Scientist: The target is CusF, a bacterial cation efflux protein. The antibody Fv sits against several of its strands and their connecting loops.

Target sequence: MRKVPPFALAALLALASPAWAQSVKATVTKVDPAAGKVTLDHERIPKLDMDAMTMAYKVKDPAMLKDLKSGDKVEFDVDEAGGQYTVTQIQKAK

Starting design: VH: EVQLVESGGGLVQPGGSLRLSCAASGFTFSKDFMNWVRQAPGKGLEWVGQILLKPAGYTTHYAESVKGRFTISRDDSKNSLYLQMNSLKTEDTAVYYCARLDPRRSKNFYWGQGTTVTVSS VL: DIVMTQTPLSLSVTPGQPASISCKSSQSLQSSFGINYLNWVLQKPGQSPQRLIYEASKRDSGVPDRFSGSGSGTDFTLKISRVEAEDVGVYYCMQSRVLYTFGQGTKLEIK

Predicted complex (target, then binder):
């Protein structure tokens, strides 16, 4: 007996297509939880047309900093909204 | 067409000051990092410094040879880039160019025709 | 500042022959992800500089495949497999690992 139709499975796979393919590689050089900032030695950020550099960024949610430490290799995303660059996603890389 | 026009160069004695200007047109100036590059007579290119964008707090960076003496600023409402040069030395003698050094957005770097600074007693 | 040293400073080449330019940096240009932030730039007479190679070995868009870059860490090479008359100008290596630094330049001439 078939219990699940093929279309239901395909719909679930479509919902799992996030846009993280544009994430930028970096190494964490400093974490400042009190300021809500992380300093990243990062590769070029194509969406900002920004060359590789080391720069401090504000994070969207201070909880993003909880498990980060100097030396961690990460992938991150950053947005320009209003007047400030803000890290919107950051995860340790394997 | 991208145009960068430098001005404010001249003859100055060691220890003196000059302020260079760069008028930009043909692109959205407020969205581009801007740089100063210089070329001493008979020498190669030397990067002097850069200024980032408003979302980065207009952060500036400098070559070690000019740090503490030169200050880069910009006025996005006037499409203008500035270089304040203080405590000038004879080794600062060069043609000074303002430049877009982001090659990903174009096939060539863009720079102006330059303005000449001569530091001599 | 990272110091970039090019050799030779001048190169005179018969058309159709290969050319090679060396660039050395005072510090490693390699990131923790293994990417080398070394660029090769050509300034033709009377023109703005144009980038030929980025990340040590990647050709920029529209650059002929006779140009190739190699190297890692502190030692880098630009090769031109067959020099053509349009290749004349001054070649700079430029590091972009920590801000920007140009090498002294290598003037390429046709003999």
């Amino acid at each position: 007996m078939r219990k699940v139709p093929p279309f239901a499975l395909a719909a679930l796979l479509a919902l799992a297509s996030p846009a993280w393919a544009q994430s930028v590689k970096a190494t964490v050089t400093k974490v400042d939880p009190a300021a809500g900032k992380v300093t990243l030695d990062h590769e070029r950020i194509p969406k900002l047309d920004m060359d590789a550099m080391t720069m401090a960024y504000k994070v969207k949610d201070p909880a993003m900093l909880k498990d980060l430490k100097s030396g961690d290799k990460v992938e991150f995303d950053v947005d320009e909204a209003g007047g400030q660059y803000t890290v919107t996603q950051i995860q340790k890389a394997k | 067409e991208v145009q960068l026009v430098e001005s404010g160069g001249g003859l100055v004695q060691p220890g003196g000051s000059l302020r260079l200007s760069c008028a930009a047109s043909g692109f959205t100036f407020s969205k581009d990092f801007m740089n100063w590059v210089r070329q001493a007579p008979g020498k190669g290119l030397e990067w002097v410094g850069q200024i980032l964008l408003k979302p980065a707090g207009y952060t500036t960076h400098y070559a070690e040879s000019v740090k503490g003496r030169f200050t880069i600023s910009r006025d996005d409402s006037k499409n203008s880039l500035y270089l304040q040069m203080n405590s000038l030395k004879t080794e600062d003698t060069a043609v000074y160019y303002c430049a877009r050094l982001d090659p990903r957005r174009s096939k060539n770097f863009y720079w102006g025709q330059g303005t000449t600074v001569t530091v001599s007693s | 500042d990272i110091v970039m040293t090019q050799t030779p400073l001048s190169l005179s080449v018969t058309p159709g022959q290969p050319a090679s330019i060396s660039c050395k940096s005072s510090q490693s240009l390699q990131s923790s992800f293994g990417i080398n932030y070394l660029n090769w730039v050509l300034q033709k007479p009377g023109q703005s500089p144009q980038r030929l190679i980025y990340e040590a070995s990647k050709r920029d868009s529209g650059v002929p495949d006779r140009f190739s870059g190699s190297g890692s860490g502190t030692d880098f090479t630009l090769k031109i497999s067959r020099v053509e008359a349009e290749d004349v100008g001054v070649y700079y290596c430029m590091q972009s690992r920590v801000l920007y630094t140009f090498g002294q330049g290598t003037k390429l001439e046709i003999k």

Colleague: Every structure and outcome here comes from computation, not measurement. Numbering runs sequentially along each chain; residues marked heavy or light are the antibody's, the rest CusF's. Each variant is compared with the template, the best design so far.

Scientist: Does binding increase, decrease or hold with tyrosine in place of light Ser31 and serine in place of light Arg97?

Colleague: Predicted binding decreases sharply. Light Ser31 grazes Glu43 and light Arg97 forms a salt bridge with Asp41, but the variant has no reliable placement to show which change matters.

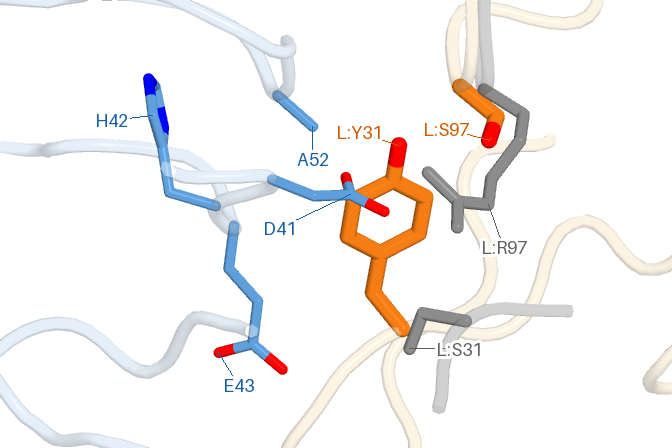
Light Tyr31 and Ser97 overlaid on the template's pose near Asp41 and Glu43, with old side chains gray, new ones orange and target residues blue. Throughout, dashed lines are the polar contacts of just the one model drawn; the discussion ignores those that don't recur across predictions.

Scientist: Where does glutamine in place of heavy Arg104, with asparagine in place of light Ser31, land?

Colleague: Below the template in predicted binding. The arginine rests against Arg44, but the variant's position is uncertain, so its contacts offer no explanation.

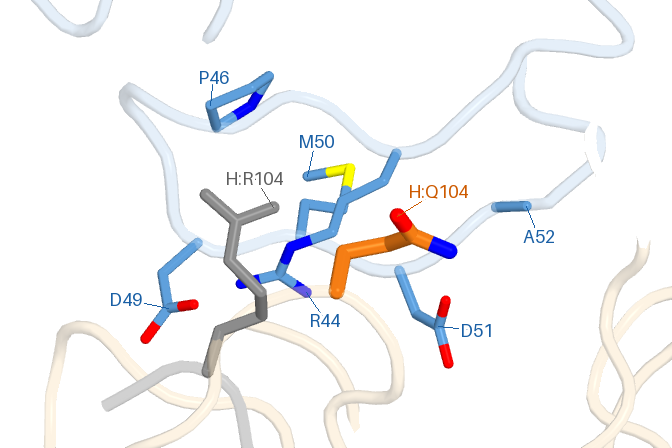
Heavy Gln104 overlaid on the template's pose near Arg44, Asp49 and Asp51.

Scientist: What do isoleucine in place of heavy Leu53 and phenylalanine in place of light Tyr37 do to affinity?

Colleague: They raise predicted affinity, and this becomes the template. The isoleucine sits more snugly against Tyr85, while the phenylalanine eases off Ala52. The pose shifts: light Ser32 gains a hydrogen bond to Asp41 and light Phe33 reaches His42, though heavy Asp102 loses its salt bridge to Arg44. Either mutation could be responsible.

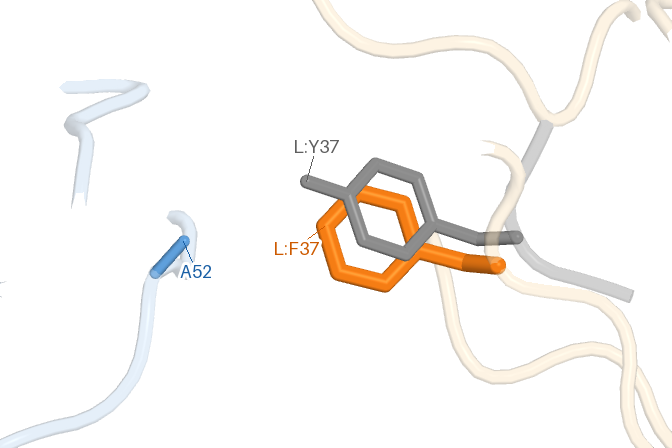
Light Phe37 near Ala52, with the old binder overlaid on the new pose.

Scientist: Would it bind less well with aspartate in place of both light Ser32 and light Val98?

Colleague: No, about as well by prediction, so the template stays. Light Asp32 keeps the Thr27 hydrogen bond and trades the Asp41 one for a salt bridge to Lys73, perhaps an even exchange. Light position 98 makes no steady contact either way.

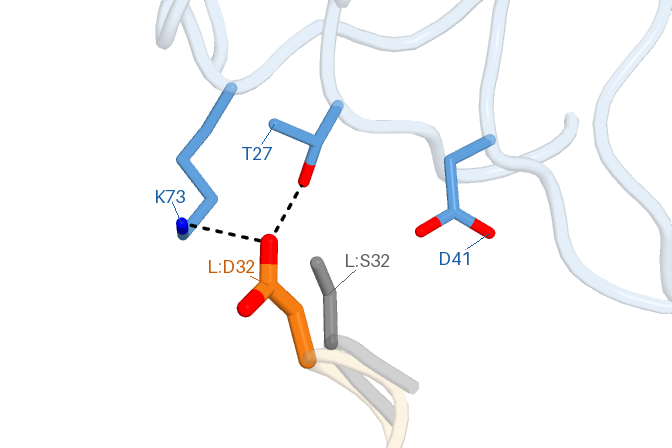
Light Asp32 with Thr27, Asp41 and Lys73.

Scientist: Briefly, what is expected from alanine in place of heavy Pro55 and phenylalanine in place of light Ser32?

Colleague: Diminished binding is expected. Alanine preserves proline's contacts with Glu80 and Tyr85, whereas phenylalanine cannot make serine's hydrogen bonds to Thr27 and Asp41, the likelier cost.

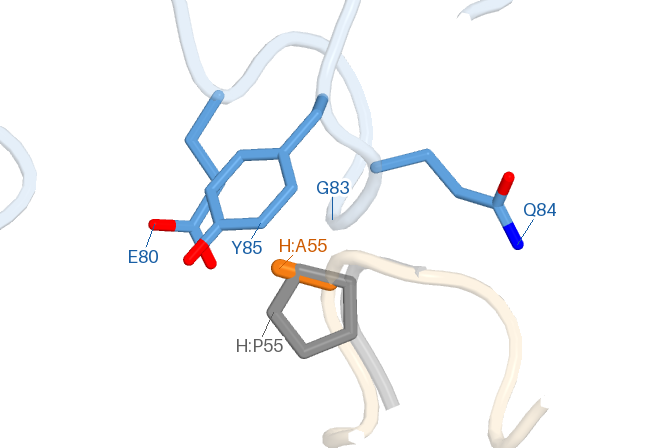
Heavy Ala55 with Glu80 and Tyr85.

Scientist: How would you classify asparagine in place of light Ser32 with arginine in place of light Phe33?

Colleague: As decreased predicted binding. The ring lies across Lys25, Ala26, His42 and Glu43. In the variant's different pose, arginine reaches Gln22 and the Ala21 backbone instead, and asparagine leans on Lys25 without serine's hydrogen bonds.

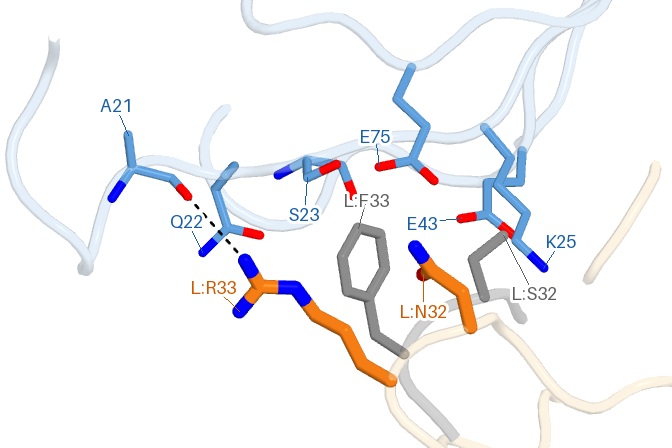
Light Asn32 and Arg33 near Ala21, Gln22 and Lys25, with the old binder overlaid on the new pose.

Scientist: Where does phenylalanine in place of heavy Ile53, with threonine in place of light Ile35, rank?

Colleague: Far below the template, with no dependable predicted pose. Heavy Ile53 nestles against Tyr85, while light Ile35 only brushes Ala52. A ring may fit poorly beside Tyr85, but that is conjecture.

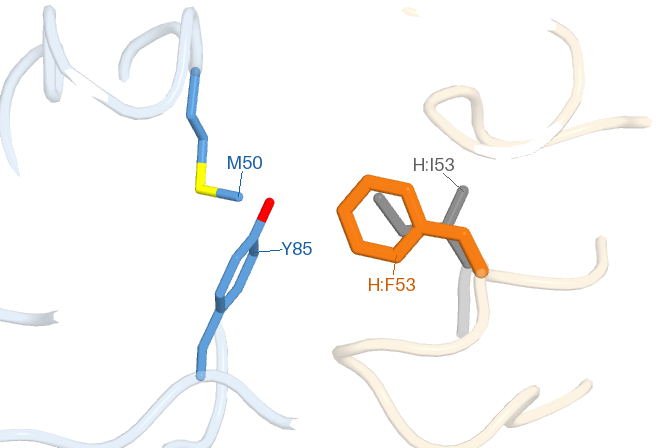
Heavy Phe53 with Met50 and Tyr85.

Scientist: What happens to affinity with valine in place of heavy Pro55 and glutamine in place of light Phe33?

Colleague: Modelled affinity falls, and the pose changes. Valine still touches Tyr85 but lacks proline's backbone hydrogen bond to it. Glutamine leaves the ring's patch, merely skimming Gln22, Ser23 and Pro46.

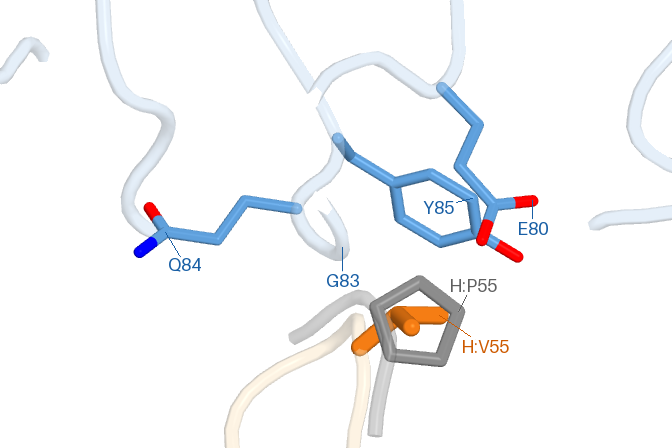
Heavy Val55 with Glu80, Gly83 and Tyr85.

Scientist: Would leucine in place of heavy Arg104 and glutamate in place of light Ser31 weaken binding?

Colleague: Yes, greatly, in the prediction. The arginine lies against Asp51 and the serine near Asp41. Making the binder more negative beside these acids may hurt, though no trustworthy pose emerges.

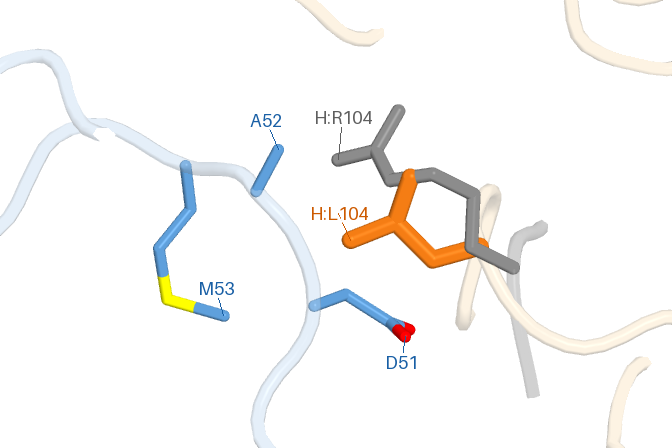
Heavy Leu104 overlaid on the template's pose near Asp51, Ala52 and Met53.

Scientist: What is the expected effect of asparagine in place of heavy Arg105 and proline in place of light Ser31?

Colleague: Much weaker predicted binding, again without a settled pose. The arginine only skirts Asp49 and Asp51, and the serine Asp41, so lost contacts explain little. Proline might distort the light loop.

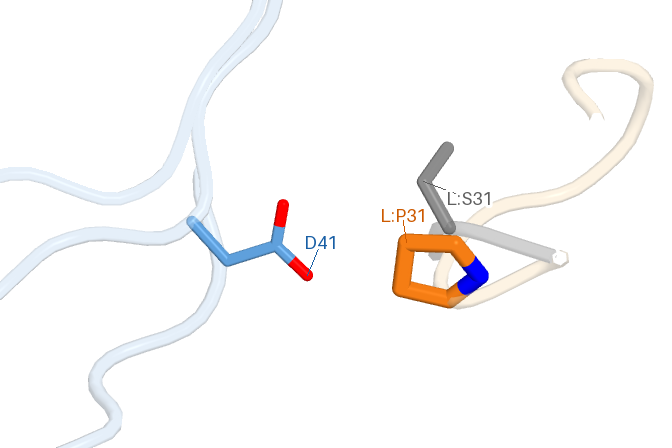
Light Pro31 overlaid on the template's pose near Asp41.

Scientist: Classify glutamine in place of heavy Leu101 with arginine in place of heavy Lys107.

Colleague: Predicted binding is greatly increased, making this the template. Neither position steadily touches CusF before or after. Between them, however, heavy Pro103 and heavy Ser106 gain backbone hydrogen bonds with Asp51, and heavy Arg104 moves from Asp51 to Asp49. The pair probably reshapes this third heavy loop.

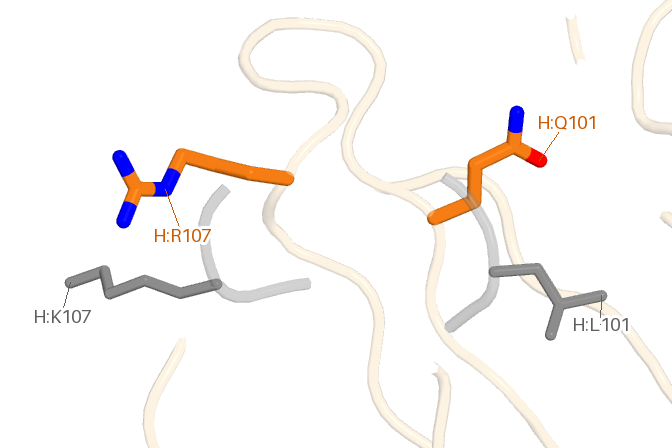
Heavy Gln101 and Arg107, with the old binder overlaid on the new pose and no target residue close enough to draw.

Scientist: Where does asparagine in place of both heavy Arg105 and light Arg97 land?

Colleague: On par in predicted binding, so the template stands. Heavy position 105 stays marginal, and light Asn97 gives up the Asp41 salt bridge for a faint touch on Thr54. That bridge appears dispensable here.

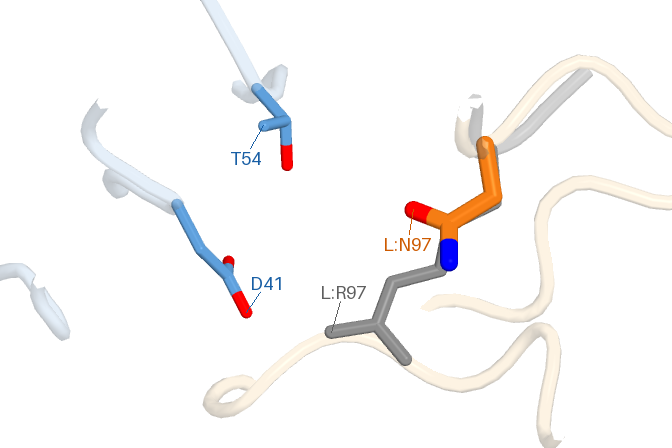
Light Asn97 with Asp41 and Thr54.

Scientist: What do methionine in place of heavy Ile53 and proline in place of heavy Gln101 do to affinity?

Colleague: They reduce computed affinity steeply. Methionine meets Tyr85 more fully, and position 101 still makes no steady contact. But heavy Pro103 loses its Asp51 bond, heavy Arg104 leaves Asp49, and light Ser32 loses a backbone bond to Asp41. Proline may bend the heavy loop unfavorably.

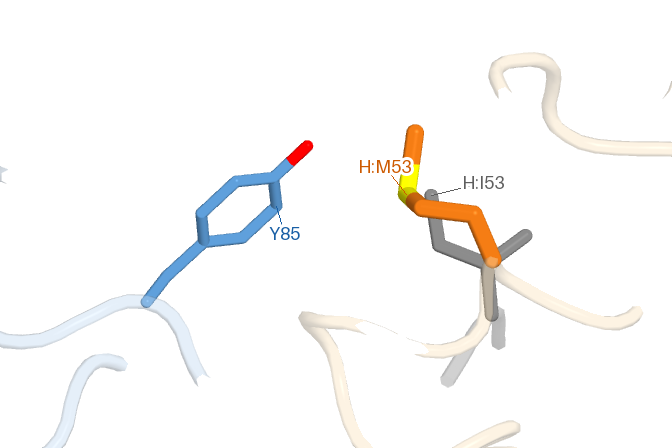
Heavy Met53 beside Tyr85.

Scientist: Would it bind less well with threonine in place of heavy Lys54 and lysine in place of heavy Ser106?

Colleague: Yes, as modelled. Their respective backbone hydrogen bonds to Gln84 and Asp51 survive, and the new lysine adds packing against Asp51, so the contacts leave the decline unexplained.

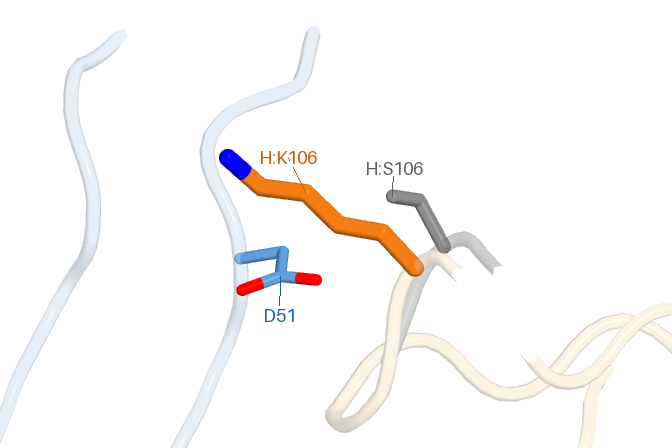
Heavy Lys106 beside Asp51.

Scientist: In short, what should valine in place of heavy Arg104 and asparagine in place of light Phe33 do?

Colleague: They are expected to diminish binding greatly. Valine hardly reaches Asp49, and asparagine keeps none of the ring's contacts. The pose shifts and light Ser32 loses its hydrogen bonds, suggesting these contacts depend on one another.

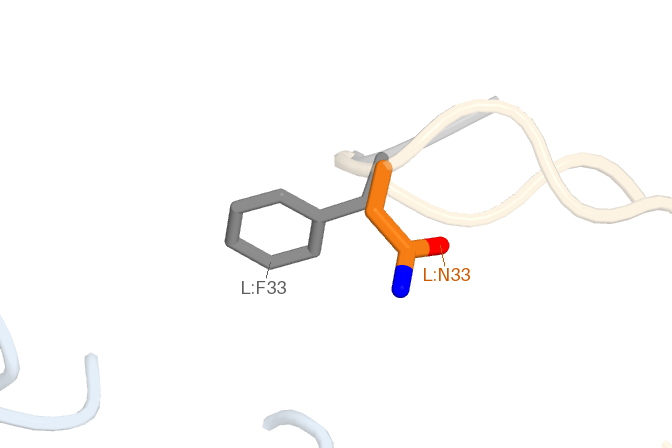
Light Asn33, with the old binder overlaid on the new pose and no target residue close enough to draw.

Scientist: Is binding increased, decreased or unchanged by tryptophan in place of heavy Pro103 and tyrosine in place of light Ser32?

Colleague: Sharply decreased, by prediction. Tryptophan keeps the Asp51 backbone bond and adds contact with Met50 and Met53. Tyrosine rests on Thr27 but forfeits serine's hydrogen bonds to Thr27 and Asp41, which plausibly outweighs the extra packing.

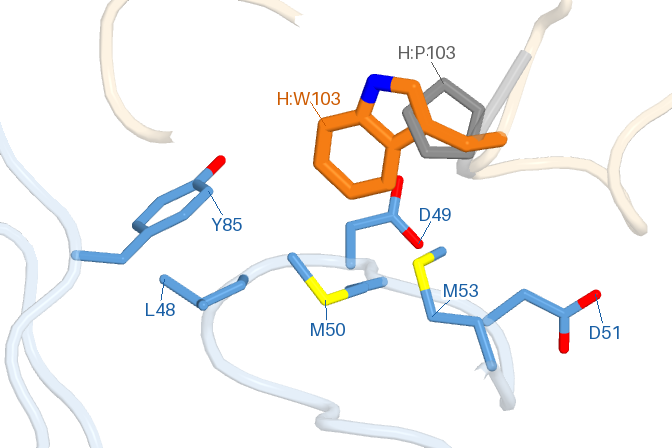
Heavy Trp103 with Met50, Asp51 and Met53.

Scientist: Where does threonine in place of heavy Lys54, with methionine in place of heavy Pro55, rank?

Colleague: Below the template in predicted binding. Methionine adds contact with Gly83 and Gln84, but threonine lacks the backbone bond to Gln84, and heavy Ala56 comes off Tyr85. Both variants carrying this threonine decline, though neither isolates it.

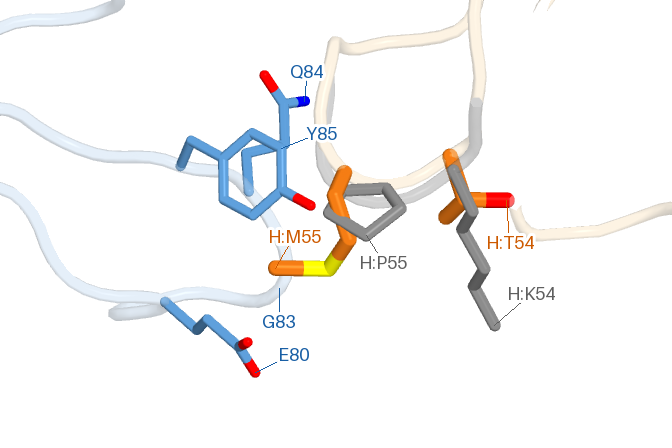
Heavy Thr54 and Met55 with Glu80, Gly83, Gln84 and Tyr85.

Scientist: Which design is best overall?

Colleague: The one with heavy Ile53, Gln101 and Arg107 plus light Phe37, predicted to bind far better than the start.

Its sequence: VH: EVQLVESGGGLVQPGGSLRLSCAASGFTFSKDFMNWVRQAPGKGLEWVGQILIKPAGYTTHYAESVKGRFTISRDDSKNSLYLQMNSLKTEDTAVYYCARQDPRRSRNFYWGQGTTVTVSS VL: DIVMTQTPLSLSVTPGQPASISCKSSQSLQSSFGINFLNWVLQKPGQSPQRLIYEASKRDSGVPDRFSGSGSGTDFTLKISRVEAEDVGVYYCMQSRVLYTFGQGTKLEIK

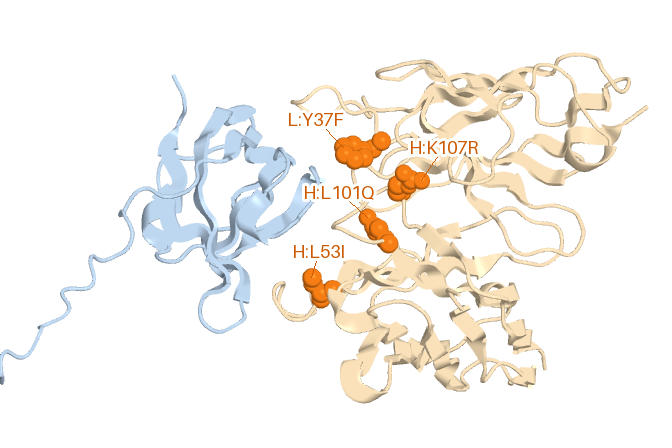
The final complex, with CusF pale blue, the antibody pale orange and side chains that differ from the start as orange spheres.

Scientist: So what does CusF want from a binder?

Colleague: The predictions favor three anchors. In the first light loop, small, polar Ser32 bonds to CusF's Thr27 and Asp41, while aromatic light Phe33 covers Lys25, Ala26, His42 and Glu43. Heavy positions 53 to 57 meet Glu80, Gln84 and Tyr85 through packing and backbone bonds, best with isoleucine, lysine and proline at 53 to 55. Heavy Pro103 and Ser106 make backbone bonds with CusF's Asp51, apparently helped by the polar pair at heavy 101 and 107, while the long heavy Arg104 reaches Asp49.

Because the mutations come in pairs, individual blame is tentative. Still, the predictions argue against rings at light 32, polar replacements for light Phe33, proline at heavy 101, and replacing light Ser31 or heavy Arg104. They also disfavor extra packing that comes at the cost of hydrogen bonds.